Side-chain recognition between a minibinder and the toxin RelE3

RelE3 belongs to the RelE family of toxins, found in prokaryotic toxin-antitoxin systems. The site considered here is a largely helical surface bordered by strands, where nonpolar side chains lie among basic and acidic ones.

The target sequence is: MITCSYKKTFLKDLVNLPSVYRERIEKLVFEEIPEFDNIFGTLDIKKMRGYRDYYRIRVGKYRIGCKVESENRIIFYRVKSRDDIYKVFP

The starting binder, a helical protein of 67 residues, is: SEEEKQEKGNILLRMARKILKEAKKNGDDKKETKEFILTILEVVSDIFGGENLEIFREFMKLLREVD

Predicted structure:
């Protein structure tokens, strides 16, 4: 089980996504990730260069910016296209 | 547009309903669940400027269900 937290900015980003990607990312962050044994085993996740705790998860052309506080605790900060995520996150 | 605001509000209400359903299934902490639902409601309020009574009423029902 993974403890997930969600920033208000993440929720605002999420409702603005095209419906197909929004629904896919909703399932991932609200249903699938919480049931994982650990964060790094099944996700396309990479650490952000120059930062210790910040990562991004790739979902197609979108990137989820998150902070990983431990192997079982993740905070979702932003979700933007690949071209936009690094303008606002970290 | 007013239709876009309603759509986003409905999406957020659906999210809150799903979160409550999962929290009850998993036995999650009631205070943490209530705080998350309130956070979602804050996003709704930002979108509507605090003027969509139907959606706010649905959130109040959800908050009562946490208890």
């Amino acid at each position: 089980m993974i403890t997930c937290s969600y920033k208000k900015t993440f929720l605002k980003d999420l409702v603005n996504l095209p419906s197909v990607y929004r629904e896919r990312i909703e399932k991932l962050v609200f249903e699938e990730i919480p049931e994982f044994d650990n964060i790094f085993g099944t996700l396309d996740i990479k650490k952000m260069r120059g930062y210790r705790d910040y990562y991004r998860i790739r979902v197609g052309k979108y990137r989820i910016g998150c902070k990983v506080e431990s192997e079982n605790r993740i905070i979702f900060y932003r979700v933007k296209s690949r071209d936009d995520i690094y303008k606002v996150f970290p | 547009s007013e239709e876009e605001k309603q759509e986003k509000g409905n999406i957020l209400l659906r999210m809150a309903r799903k979160i409550l359903k999962e929290a009850k299934k998993n036995g999650d902490d009631k205070k943490e669940t209530k705080e998350f639902i309130l956070t979602i409601l804050e996003v709704v309020s930002d979108i509507f400027g605090g003027e969509n009574l139907e959606i706010f009423r649905e959130f109040m029902k959800l908050l009562r269900e946490v208890d």

Every structure and binding outcome described here is computed, and none is measured. Each round alters the best design so far, called the template, and is judged against it. Residues belong to the binder unless assigned to the target.

The first round makes R14T+N26E in helix 1. R14 lies near the like charge of target R22, while N26 has no lasting contact. The pair is predicted to be strongly unfavorable for binding. The variant cannot be placed reliably on the target, and neither change can be blamed alone.

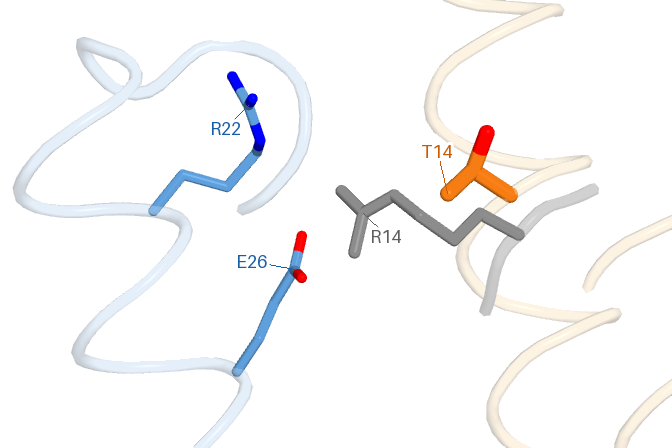
R14T beside target R22 and E26, with the old side chain gray, the new one orange and target residues blue. These views use one predicted model apiece and draw its polar contacts as dashes; the discussion ignores those that don't recur across predictions.

L12W replaces a helix 1 leucine that rests against target V15. If it is engineered into the binder, the target is expected to find it a much looser partner. No dependable bound arrangement emerges, perhaps because the indole ring is too large for the space.

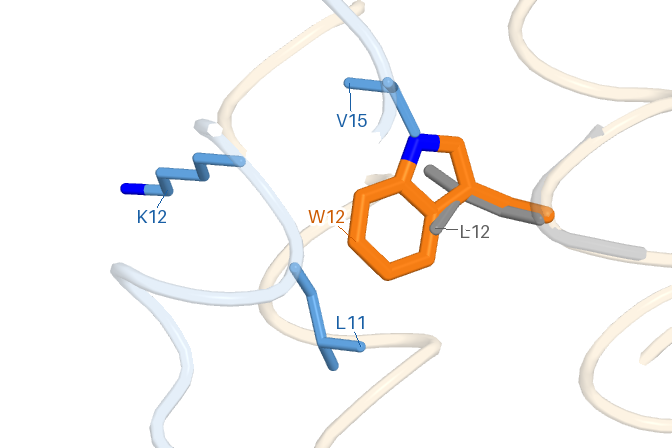
L12W, overlaid on the template's pose, with target L11, K12 and V15.

K18Y alters a helix 1 lysine that forms a salt bridge with target E31. Applied to the template, it yields a far looser binder in the prediction. The binding mode becomes uncertain, plausibly because a neutral ring cannot replace a positive charge beside acidic target residues.

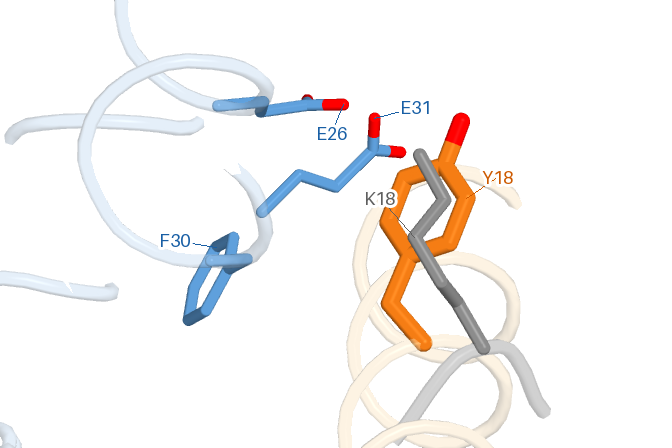
K18Y with target E26, F30 and E31.

E22S shortens a helix 1 glutamate that has no consistent partner on the target. The change is computed to be strongly favorable for binding, and the variant becomes the template. S22 hydrogen bonds to the backbone of target F30. Along the same helix, M15 gains contact with target R22, I19 meets target F30, and K25 pairs with target E35. Removing a carboxylate near target E31 probably relieves repulsion and lets the helix settle.

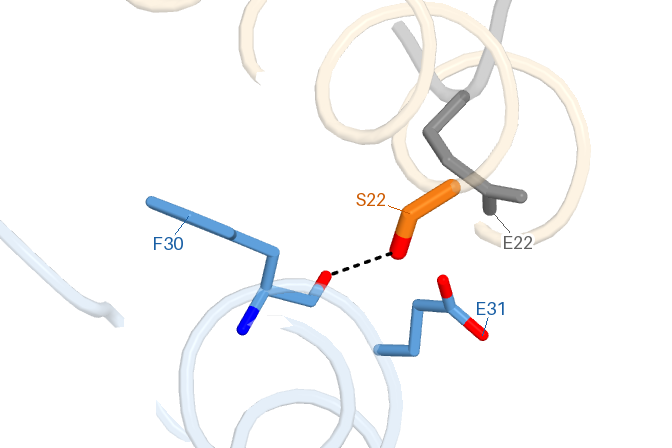
E22S with target F30 and E31.

N26L+F36V involves both helices. In the new template, N26 touches target M1, and F36, on helix 2, lies against target S5 and Y6. With these changes, the target is predicted to find the binder a tighter partner, and both are carried forward. L26 reaches target P34 and E35 as well as M1, while V36 keeps only target Y6. Leucine may suit the nonpolar methionine and proline better than an amide does, but its contribution cannot be separated from the valine's.

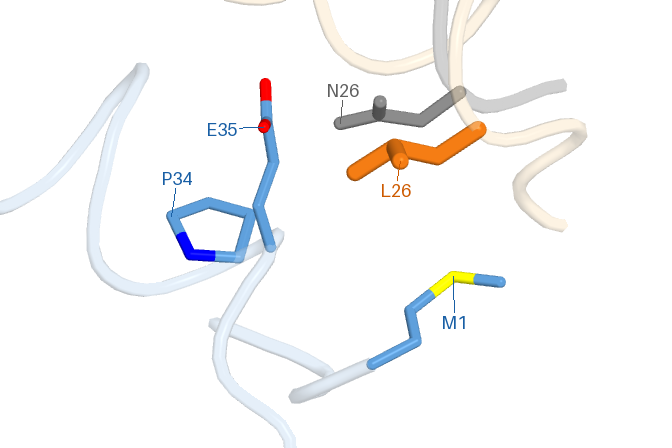
N26L with target M1, P34 and E35.

D28K reverses the charge of a loop residue that grazes target M1. It yields a binder about equivalent to the template in predicted affinity and is not kept. K28 leans on target M1 and hydrogen bonds to the backbone of target I2, contacts that may be too exposed to add much.

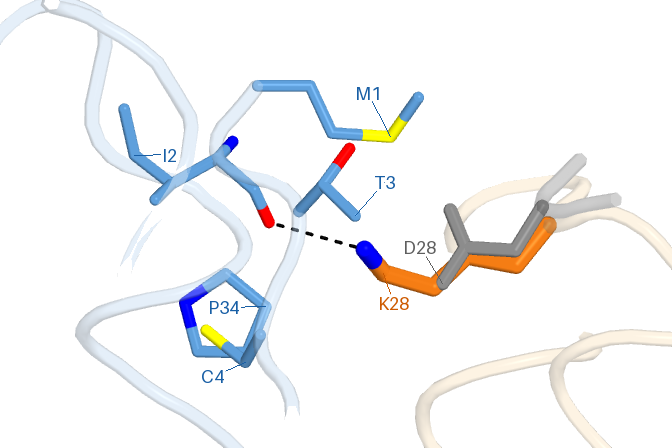
D28K with target M1, I2, T3, C4 and P34.

D28W trades the same aspartate, with its glancing contact, for a large aromatic residue. The change is modelled as roughly neutral for binding, so the template stands. W28 spreads over target M1, T3, C4 and P34, and I19 picks up target Y6. The contacts do not explain why this extra packing brings no benefit.

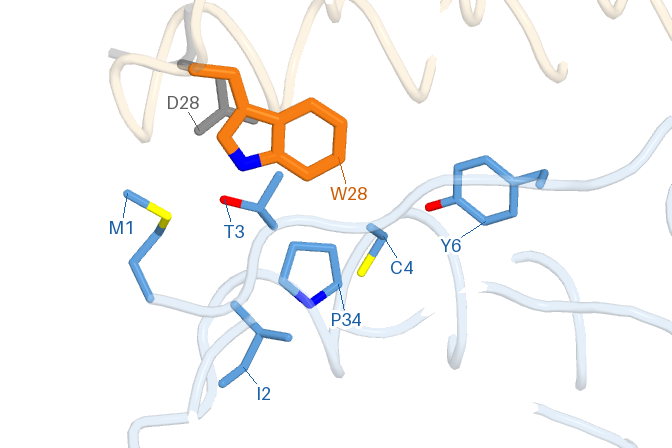
D28W with target M1, I2, T3, C4, Y6 and P34.

The next round makes S22V+D46E. S22 hydrogen bonds to the backbone of target F30, while D46, on helix 2, forms salt bridges with target K8 and K12 and lies against the latter. The target is expected to find this variant an essentially unchanged partner, and neither change is retained. V22 contacts target E31 and P34, and E46 preserves the salt bridges. Unless the changes offset each other, the serine's hydrogen bond seems dispensable, suggesting that position 22 mainly needs to be small and uncharged.

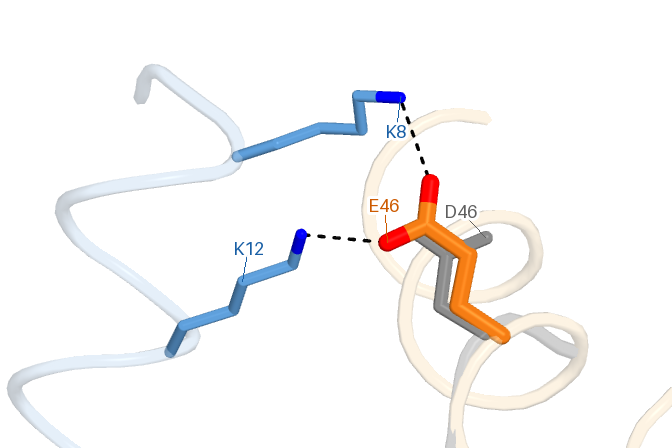
D46E with target K8 and K12.

D28M+V43K alters the loop residue that brushes target M1 and a helix 2 valine nestled among target K8, L11 and K12. The combination yields a much looser predicted binder, with no well-defined position on the target. V43K is the likelier cause, since other replacements of D28 are tolerated and this lysine would put a positive charge between target lysines, though it is not tested alone.

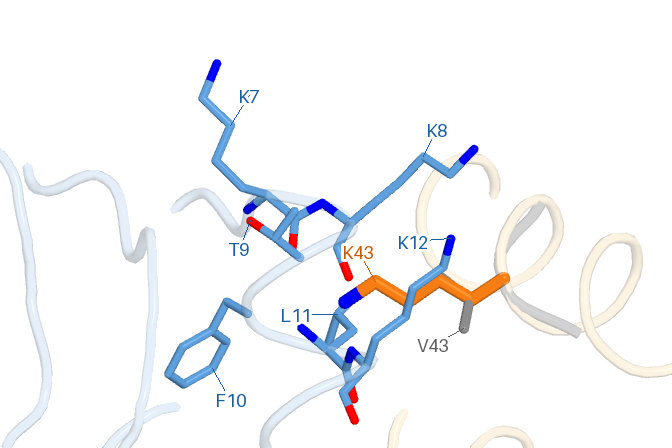
V43K, overlaid on the template's pose, with target K7, K8, T9, F10, L11 and K12.

E42A trims a helix 2 glutamate that lies along target K8 and pairs with its charge. The change is predicted to be unfavorable for binding. A42 still touches that lysine but cannot form the salt bridge, which suggests that the charge itself contributes.

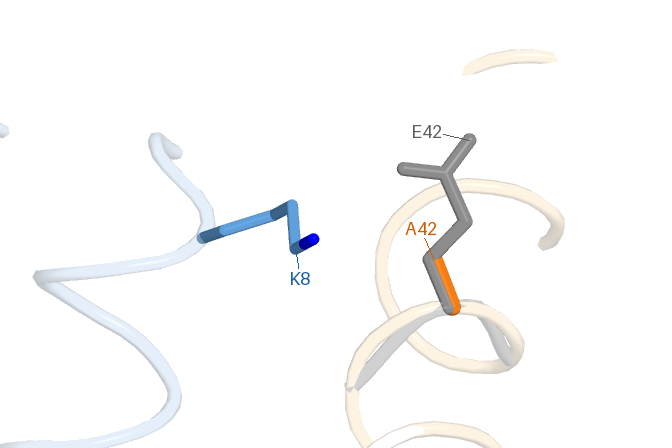
E42A with target K8.

K8L+K18Y replaces two lysines on helix 1. The binder's K8 rests on target V15 and hydrogen bonds to target N16, while K18 now pairs with target E26. If both changes are introduced, the target is expected to find a far looser partner. No trustworthy complex is obtained. K18Y has a similar effect by itself in the starting binder and may suffice here, so little can be concluded about K8L.

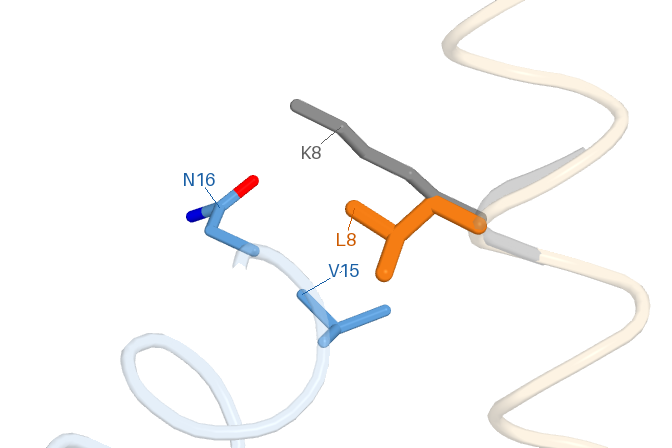
K8L, overlaid on the template's pose, with target V15 and N16.

K18G removes the side chain that bridges to target E26. It yields a much looser binder in the computation. G18 makes no persistent contact, K25 loses its salt bridge to target E35, and L26 parts from target M1 and P34. Since tyrosine and glycine both fare poorly, the missing charge is a likely common cause, and glycine may also destabilize the helix.

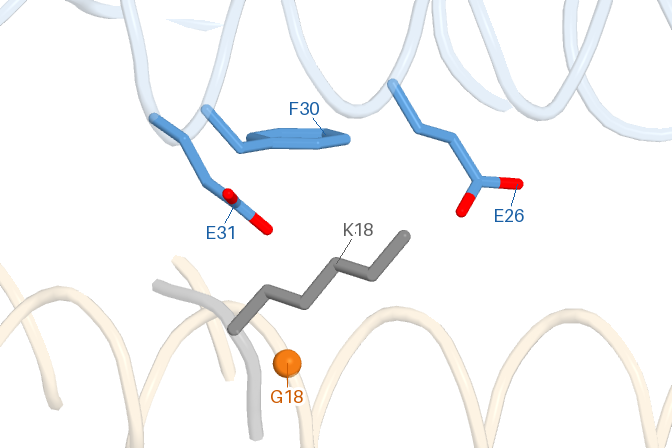
K18G with target E26, F30 and E31.

I19F enlarges a helix 1 residue that sits against target F30. The change is predicted to be favorable for binding and joins the template. F19 contacts target Y6 as well as F30, and its ring probably fills the space between these aromatic side chains better than isoleucine does.

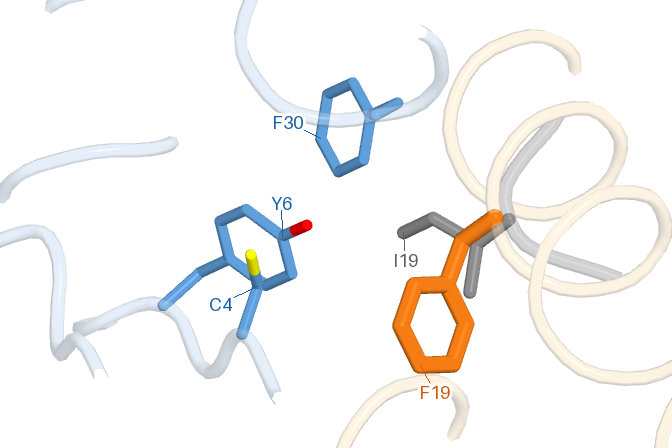
I19F with target C4, Y6 and F30.

M15K+E42N changes a residue on each helix. M15 lies among target L14, R22, E26 and F30, and E42 pairs with target K8. The target is predicted to find this variant a much looser partner. Its placement is unreliable, so new contacts cannot be assigned. Burying a charge in the methionine's place and giving up a salt bridge could both contribute.

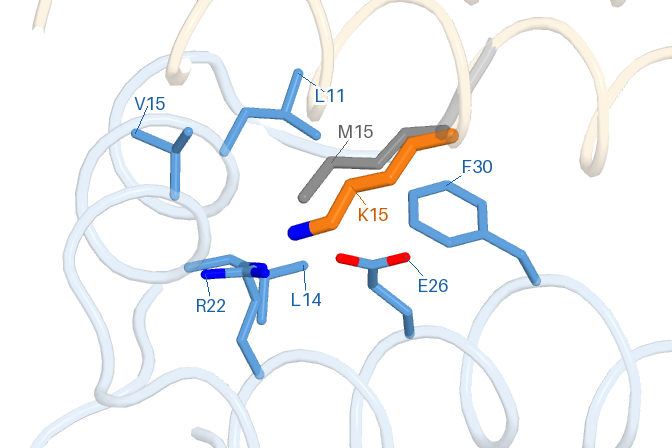
M15K, overlaid on the template's pose, with target L11, L14, V15, R22, E26 and F30.

K25W replaces the helix 1 lysine paired with target E35. It yields a binder computed to be on a par with the template and is not adopted. W25 only skims that glutamate, while R14 gains a salt bridge with target E26, which may compensate.

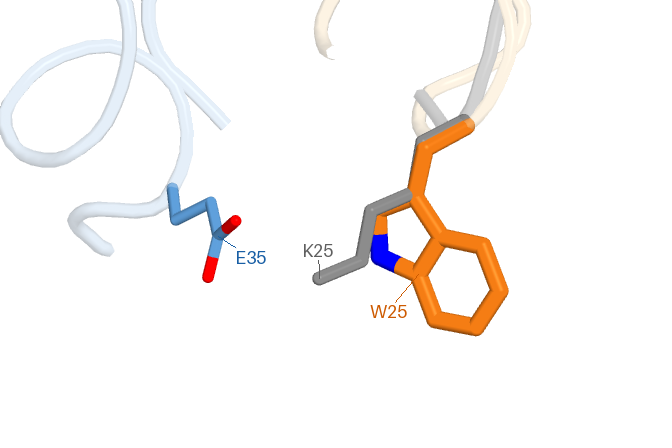
K25W with target E35.

E32K reverses a helix 2 charge that pairs with target R73. The change is predicted to be about neutral for binding, and the template stays. K32 hydrogen bonds to the backbone of target C4, and R14 again pairs with target E26. Either the original salt bridge matters little or the new contacts make up for it.

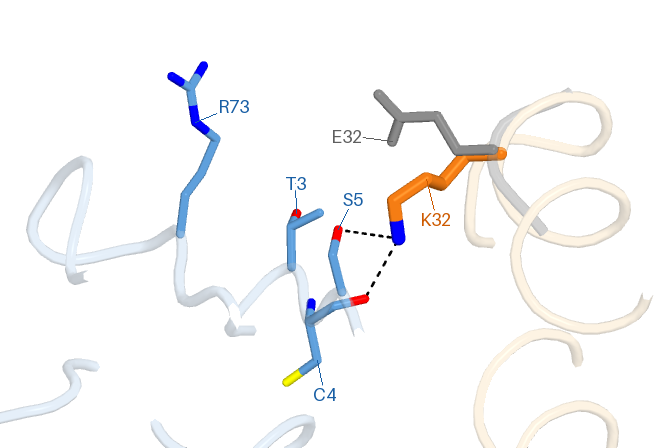
E32K with target T3, C4, S5 and R73.

The best design overall carries I19F+E22S+N26L+F36V. It has a confidently modelled interface and is predicted to bind far better than the starting binder.

Its sequence is: SEEEKQEKGNILLRMARKFLKSAKKLGDDKKETKEVILTILEVVSDIFGGENLEIFREFMKLLREVD

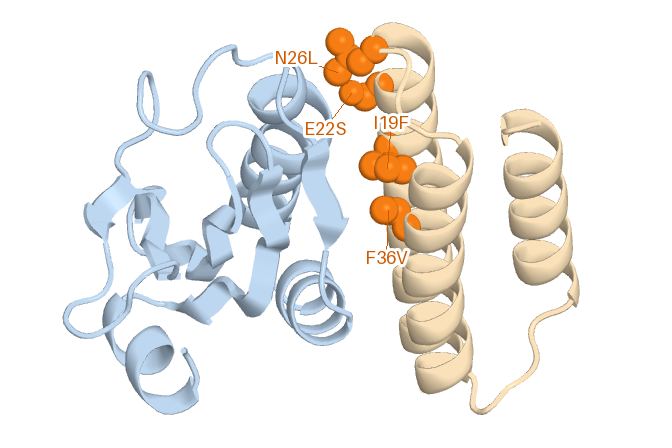
The whole final complex, with the target pale blue, the binder pale orange and side chains that differ from the start as orange spheres.

Against RelE3, the predictions favor a nonpolar center flanked by complementary charges. On helix 1, I11 and L12 cover target V15, M15 meets target L14 and F30, and an aromatic ring at position 19 spans target Y6 and F30. A small, uncharged residue at 22 gives the largest predicted gain, and lysine at 18 appears important opposite target E26 and E31. Leucine at 26 and valine at 36 are favored as a pair. On helix 2, I40 and V43 cover target L11, while acidic residues at 42 and 46 complement target K8 and K12.

Positions 25, 28 and 32 accept the single changes tried without predicted gain. The predictions argue against glutamate at 22, tryptophan at 12 and loss of charge at 18 or 42. Less certainly, because the evidence comes from paired changes, they also argue against lysine at the packed positions 15 and 43.